# Nanobody variants against a NadR/Ttd14 AAA domain-containing protein

The target was a NadR/Ttd14 AAA domain-containing protein from Bacteroidota.

Target sequence: MTLQQPWHSDTFFVITGGPGAGKTTLLNALARQHYRCIPEAAREIIQEQLQSGGTALPWKDTALYTRLMLERSVNSYIETFNSHPGNEPVFFDRGIPDTLCYAQLINLGISEAMDLNARQFTYNSKVFLLPPWQEIYQTDTERKQTWEEAVRTYEKMVATYRLYNYQIIEIPKADIETRLAFLLSHIPDLLRK

Starting nanobody (VHH), numbered sequentially along the chain: QVQLQESGGGLVQSGGSLRLSCAASRNIVEHNTMGWYRQAPGNQRELVASISTGGITYYVDSVKGRFTISRDIAENTVYLQMNSLNPEDTAVYYCKGRLEMPLVVIIYWGKGTQVTVSS

The predicted pose of the binder on its target:
Amino acid sequence: MTLQQPWHSDTFFVITGGPGAGKTTLLNALARQHYRCIPEAAREIIQEQLQSGGTALPWKDTALYTRLMLERSVNSYIETFNSHPGNEPVFFDRGIPDTLCYAQLINLGISEAMDLNARQFTYNSKVFLLPPWQEIYQTDTERKQTWEEAVRTYEKMVATYRLYNYQIIEIPKADIETRLAFLLSHIPDLLRK
Amino acid sequence: QVQLQESGGGLVQSGGSLRLSCAASRNIVEHNTMGWYRQAPGNQRELVASISTGGITYYVDSVKGRFTISRDIAENTVYLQMNSLNPEDTAVYYCKGRLEMPLVVIIYWGKGTQVTVSS
């Protein structure tokens, strides 16, 4: 079997972090400034499976759910690569390595397919990671995940992205204007809107 | 798309009771933290009661002892029994579902049902 050519874009920026770290707010702020943002796959998969009566759900067929996450993330990457102007930034709400992080968190391990796709489809080496933020985290009375679990998730994200040669740029614990300015200061001037 | 549909609101005399229902269009009640929120005119929406995936309930102080949240997983429905109602309970009541799994949070809101408590 002939190996596929690797795909890479220096204008594809991953934004990631655990739930409750402010990722959605930051992505919405980017979108309001007319930056293209690519949504994560997990929500779409869960909604589709619930509507169709499918079993690819985190509480049913976890392995199939994870495989669909990988497939959708790869397809989203390819579609963006083929349709997006090469001189404009794109912000991905999570990257392909997030699926590998998820697989490790649920004890599936990293499959050969996951490893191949994480190496074959690459983003800008700077990955923006929102840290767990204890003050915000502890005020959410509906949150299921414990603080210790949130920290462990963050640590696994760092380790997973570093395994695939990304540089972690931690977003400061600050208001949305400061976070946005920080993020934009780390991309080339010619890409800023 | 998952939808939450509230029912059981209306006009009731002070001291009366109402039972709100929230029917989910998909099988989500077992795997979501479900909750009731309310919003009076001019105020922000506030949490009233919630029930975790493990069945642990929480109530804000102003409704403790008067309101009871419950769920029927088989019927995909969440309830709010409201007793000893007073005019301060007047609000639009919203059902909320929160799915929290590793690396994903999904929030579902209902359209709301009006509760009006007359003096």

All structures and binding outcomes described here are computed predictions, with no experimental measurements behind them.

## CDR1 and the middle of CDR3

Arg26Ser, in CDR1, left predicted affinity essentially unchanged. The arginine had lain against target Leu50 and Gln51 and formed a hydrogen bond to the Leu50 backbone. Serine kept only the packing against Leu50, and binder Leu103 also lost its packing against target Arg94. The long, charged side chain therefore seemed dispensable, and the starting sequence remained the working design.

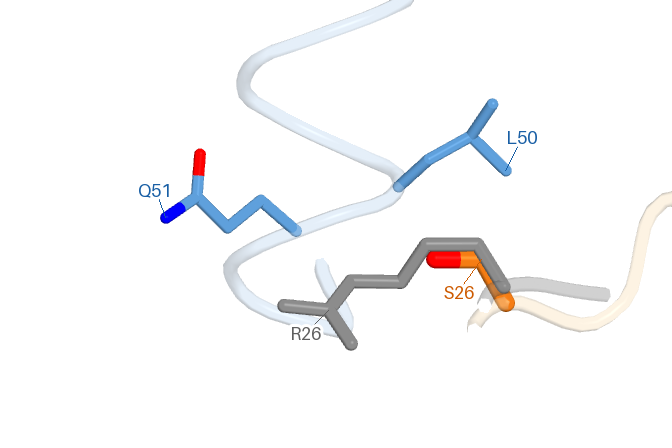
Arg26Ser beside target Leu50 and Gln51, with the old side chain in gray, the new one in orange and target residues in blue. Here and below, any dashes link polar atoms that lie close in one sampled model; the text follows the consensus of the predictions, so the two can differ.

With Leu103Gly, in CDR3, predicted affinity was far lower. Leucine had nestled among target Arg94, Tyr102, Leu105 and Met157, while its backbone hydrogen-bonded to Arg94. The variant could not be placed reliably on the target. Glycine removes the nonpolar side chain and makes the backbone more flexible, either of which could have undone this anchor. Leucine was retained.

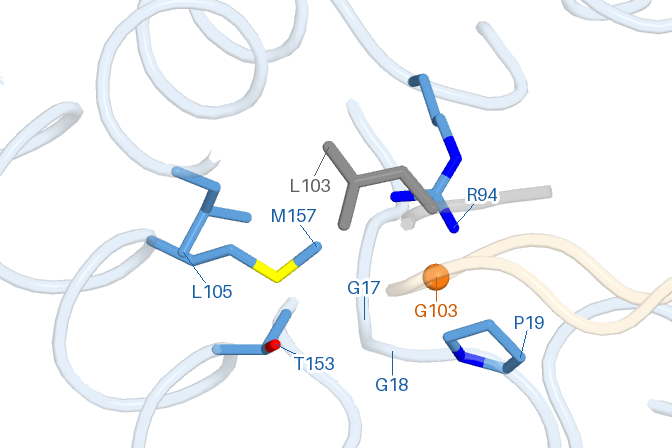
Leu103Gly laid onto the earlier design's pose, with target residues including Arg94, Leu105, Thr153 and Met157.

Leu99Asn, also in CDR3, was expected to reduce affinity sharply and was not adopted. Leucine had rested against target Ile46 and Trp59, whereas the asparagine variant had no dependable binding geometry. A short, polar amide was probably a poor partner for these two hydrophobic side chains.

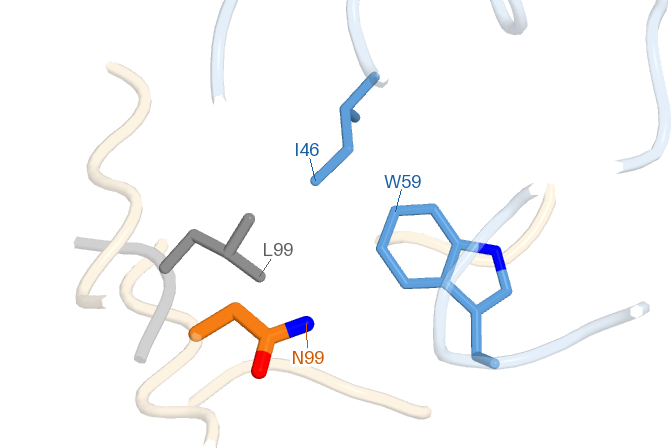
Leu99Asn with target Ile46 and Trp59.

Leu99Phe likewise gave a far lower predicted affinity, again with no trustworthy model of the complex. Phenylalanine is nonpolar, so hydrophobicity alone was apparently not enough beside target Ile46 and Trp59. Its larger, flat ring may not have fitted the space occupied by the branched leucine, which stayed in place.

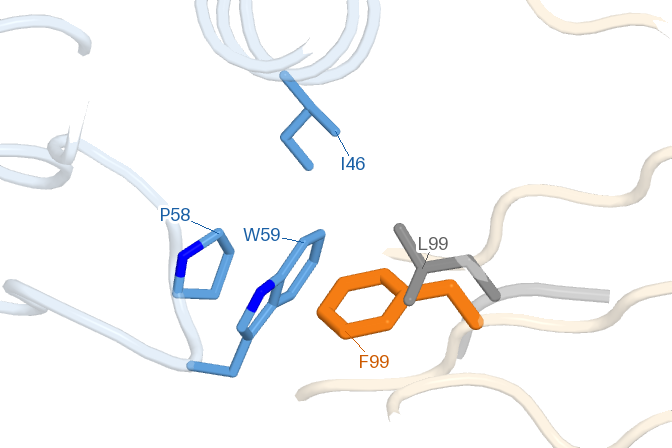
Leu99Phe with target Ile46, Pro58 and Trp59.

Predicted affinity was higher with Met101Tyr in CDR3. Tyrosine lay against target Pro58 and Trp59, as methionine had, and two hydrogen bonds appeared elsewhere: from binder His31 to target Trp59, and from the backbone of binder Glu100 to target Lys144. Aromatic rings pack well against proline and tryptophan, and the more rigid side chain may also have steadied the loop. This variant became the working design.

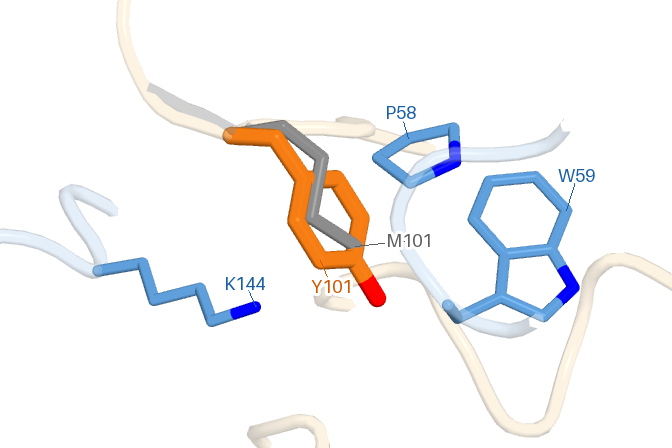
Met101Tyr with target Pro58, Trp59 and Lys144.

## Positions 32 and 56 in CDR1 and CDR2

Asn32Ile, in CDR1, was expected to enhance affinity. Neither asparagine nor isoleucine made a persistent contact with the target, so the contacts did not explain the gain. An indirect effect on the shape or packing of the nanobody's loops was one possibility. The mutation joined Met101Tyr in the working design.

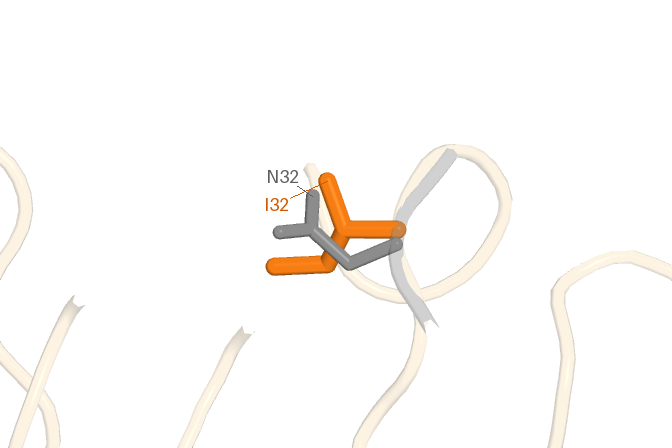
Asn32Ile, with no target residue near enough to be drawn.

Ile56Thr, in CDR2, made no appreciable difference to predicted affinity. The position had no lasting contact with the target before or after, which was consistent with its accepting a more polar side chain. The working design kept isoleucine.

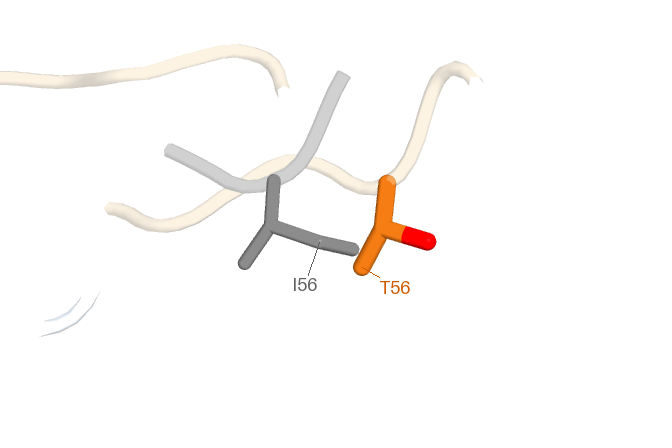
Ile56Thr, with no target residue within drawing range.

## Residues facing target Ile46, Leu50 and Trp59

For Leu99Gln, predicted affinity was far lower than for the working design, and the mutation was dropped. No reliable arrangement emerged to replace leucine's contacts with target Ile46 and Trp59. Glutamine reaches farther than asparagine but is still polar. Together, the asparagine, phenylalanine and glutamine variants suggested that this site required both a nonpolar side chain and a shape close to leucine's.

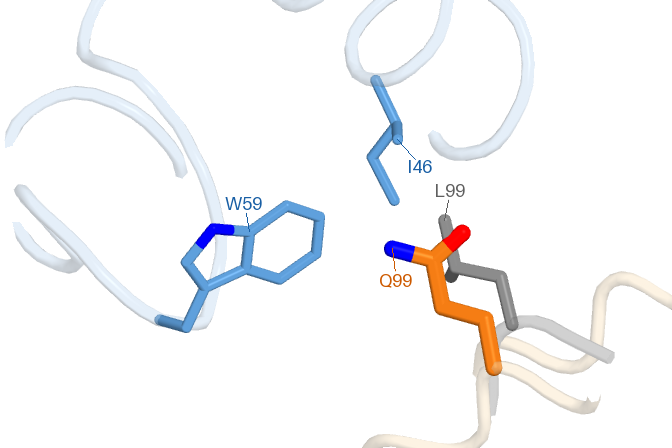
Leu99Gln with target Ile46 and Trp59.

Tyr101Trp lowered predicted affinity. Tryptophan still lay against target Pro58 and Trp59, so the identity of its partners did not account for the loss. Since tyrosine had been favored over both methionine and tryptophan, a single ring may have matched this surface better than either a flexible chain or a bulkier double ring. Tyrosine was kept.

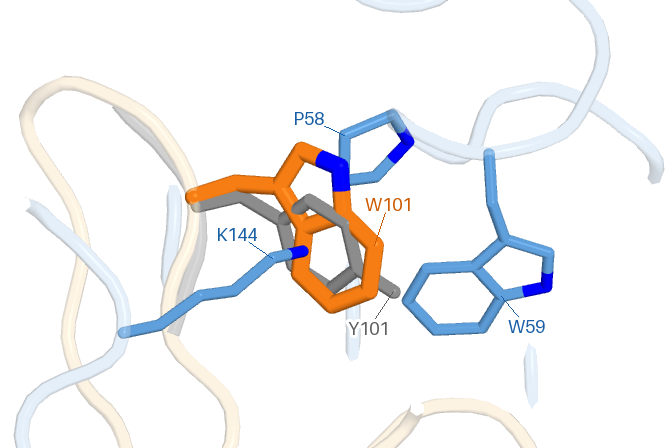
Tyr101Trp with target Pro58, Trp59 and Lys144.

A large drop in predicted affinity followed Ile106Trp in CDR3, and it was not carried forward. Tryptophan preserved isoleucine's packing against target Arg43 and Ile46 and also reached Ala42, while binder Glu100 gained contact with target Gln145. However, binder Leu99 lost target Ile46, binder Val104 lost target Ala42, and the backbone of binder Val105 lost its hydrogen bond to target Arg43. The bulky ring appeared to make its extra contact by pushing its neighbors off the target helix.

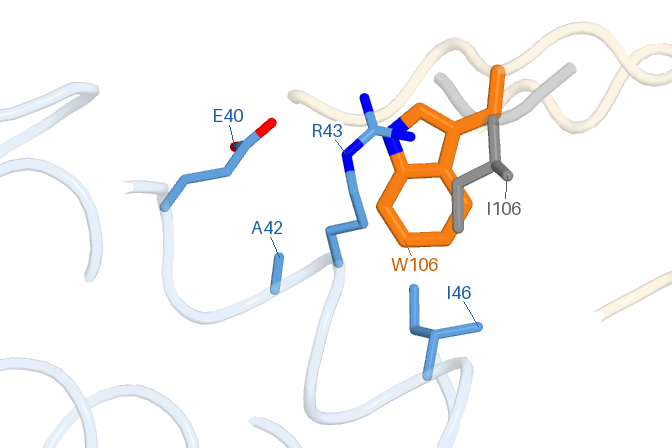
Ile106Trp with target Glu40, Ala42, Arg43 and Ile46.

Arg26Leu, in CDR1, was neutral for predicted affinity and was not adopted. In the working design, arginine lay against target Leu50 and Gln51 without its earlier hydrogen bond, and leucine made the same contacts. With charged, small polar and nonpolar residues all performing similarly, this position seemed to place little demand on side-chain chemistry.

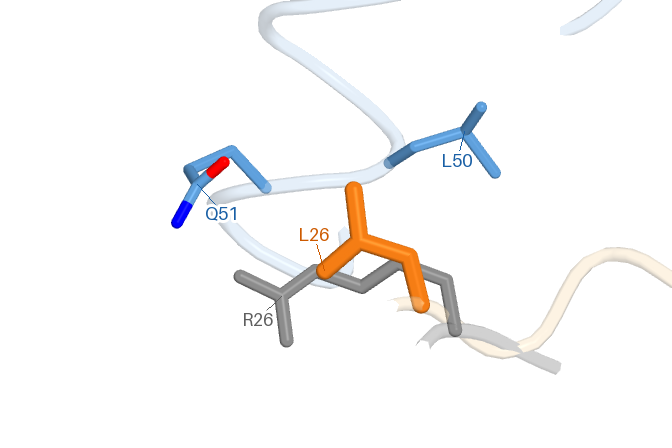
Arg26Leu with target Leu50 and Gln51.

Tyr108Ala, at the end of CDR3, was expected to reduce affinity greatly. Tyrosine had only grazed target Leu50, and alanine made no consistent contact. New packing appeared between binder Thr33 and target Glu142, binder Tyr58 and target Thr141, and binder Glu100 and target Gln145. The loss of so marginal a contact did not readily explain the result. The ring may instead have supported CDR3, with its removal letting the nanobody shift. Tyrosine was retained.

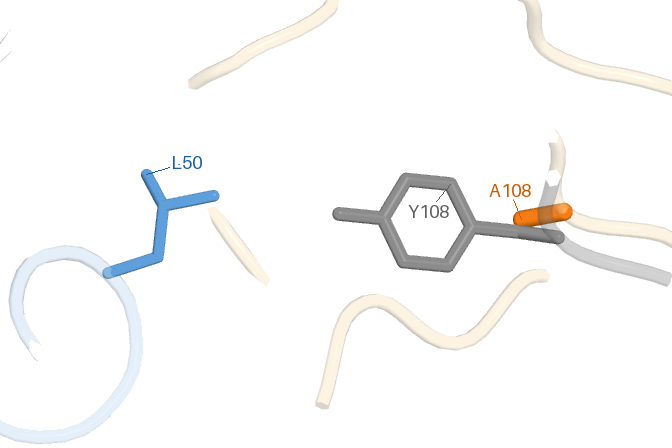
Tyr108Ala with target Leu50.

## CDR3 beside the target loops

Predicted affinity was about the same with Val105Ile. In the working design, valine contributed a backbone hydrogen bond to target Arg43. The isoleucine variant lacked that bond but packed against target Pro19. The two changes may have offset each other, and valine stayed.

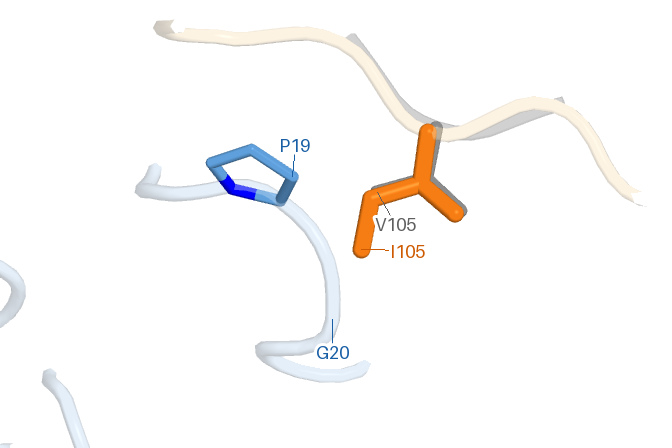
Val105Ile with target Pro19 and Gly20.

Arg98Ser had little effect on predicted affinity and was not taken forward. Arginine had lain against target Glu142, but also close to the like charge of target Arg143, and its starting salt bridge to target Asp140 was no longer evident. Serine only brushed Glu142. Relief of charge repulsion may have balanced the lost packing.

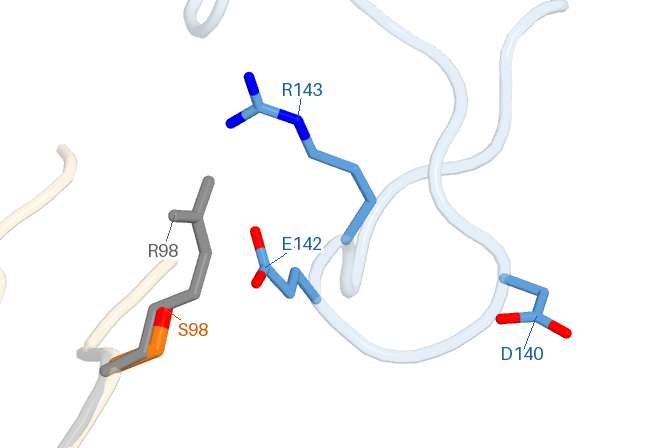
Arg98Ser with target Asp140, Glu142 and Arg143.

## Residues facing target Tyr102 and Trp59

Leu103Asp gave a far lower predicted affinity. Aspartate kept the backbone hydrogen bond to target Arg94 and the packing against target Tyr102, and it both touched and hydrogen-bonded to target Tyr65. It lost leucine's packing against target Arg94, Leu105 and Met157, and binder Val104 lost contact with target Ile46. Elsewhere, binder Glu100 gained packing against target Pro19 and a salt bridge to target Arg143, while binder Tyr101 hydrogen-bonded to target Lys144.

These additions evidently did not compensate. As with glycine, loss of the nonpolar anchor was the likely cause, perhaps compounded here by the cost of burying a charge. Leucine remained in the working design.

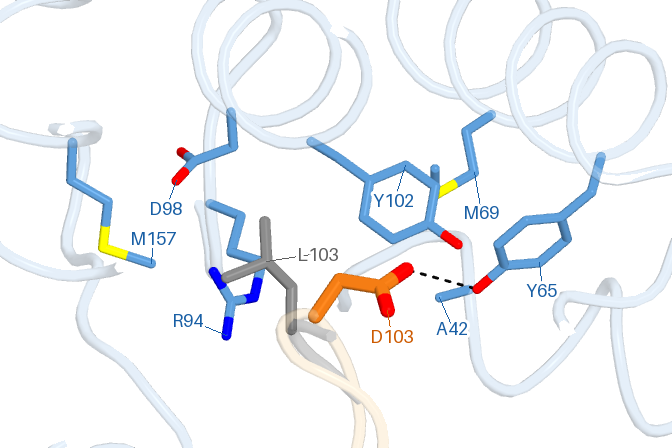
Leu103Asp with target residues including Tyr65, Arg94, Asp98, Tyr102 and Met157.

Pro102Phe, in CDR3, was expected to reduce affinity. Proline had rested against target Tyr102. Phenylalanine kept that contact and extended to target Leu105 and Ile106, while binder Glu100 lost its packing against target Arg143. Proline restricts the backbone and may have held the loop in a shape worth more than the added hydrophobic surface. It was kept.

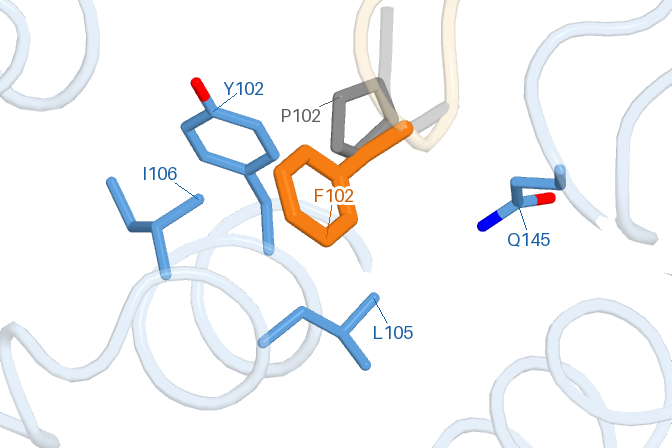
Pro102Phe with target Tyr102, Leu105, Ile106 and Gln145.

With His31Phe, in CDR1, predicted affinity was far lower, and the mutation was not adopted. Histidine had lain against target Trp59, but the phenylalanine variant could not be positioned with confidence. Phenylalanine is somewhat larger and lacks the ring nitrogens that had allowed a hydrogen bond to Trp59 in the Met101Tyr model. Either size or polarity could have mattered, although that bond was not seen consistently.

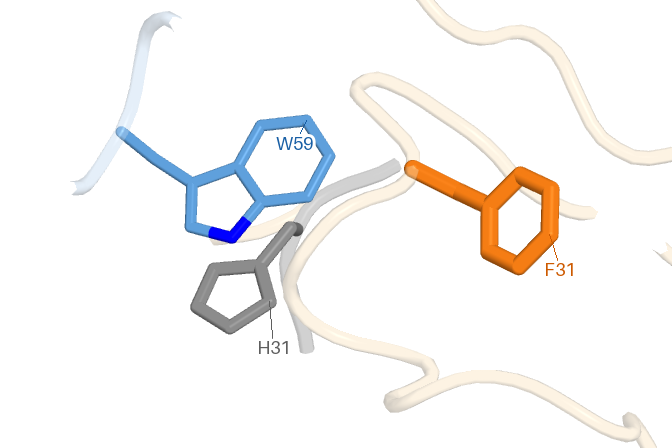
His31Phe laid onto the earlier design's pose, beside target Trp59.

## The interface as a whole

The best design was Asn32Ile + Met101Tyr. Its predicted affinity was far higher than that of the starting nanobody, and its interface was modelled with confidence.

Final sequence: QVQLQESGGGLVQSGGSLRLSCAASRNIVEHITMGWYRQAPGNQRELVASISTGGITYYVDSVKGRFTISRDIAENTVYLQMNSLNPEDTAVYYCKGRLEYPLVVIIYWGKGTQVTVSS

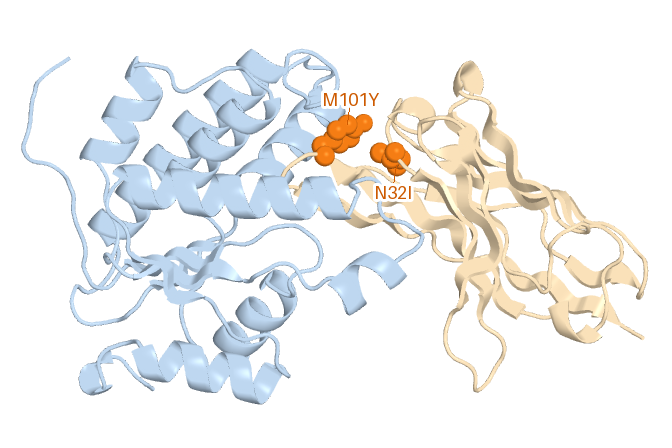
The final complex, with the target in pale blue, the nanobody in pale orange and the side chains at positions 32 and 101 as orange spheres.

The predictions favored a closely fitted, largely nonpolar CDR3. They called for leucine at binder position 103, among target Arg94, Tyr102, Leu105 and Met157, and leucine at 99, against target Ile46 and Trp59. Compact Val104 and Ile106 of the binder covered the target helix bearing Ala42, Arg43 and Ile46. Tyrosine was the preferred residue at binder position 101, against target Pro58 and Trp59, with proline at 102 and histidine at 31. Binder Ile32 and Tyr108 were also favored despite little or no direct contact.

The modelled polar contacts included hydrogen bonds from the binder backbone at 103 and 105 to target Arg94 and Arg43, respectively, and from binder Glu100 to the backbone of target Lys144 and Gln145. Target Glu142 formed a hydrogen bond with binder Tyr37 and a salt bridge with binder Lys96. Binder positions 37, 96, 100 and 104 were never mutated, so their importance remained untested, whereas 26, 56, 98 and 105 tolerated the substitutions tried.

The predictions disfavored polar amides at binder position 99, glycine or aspartate at 103, alanine at 108, and larger aromatic replacements at 31, 99, 101, 102 and 106. Overall, they favored side chains that matched the available space and preserved the surrounding contacts over those that simply touched more of the target.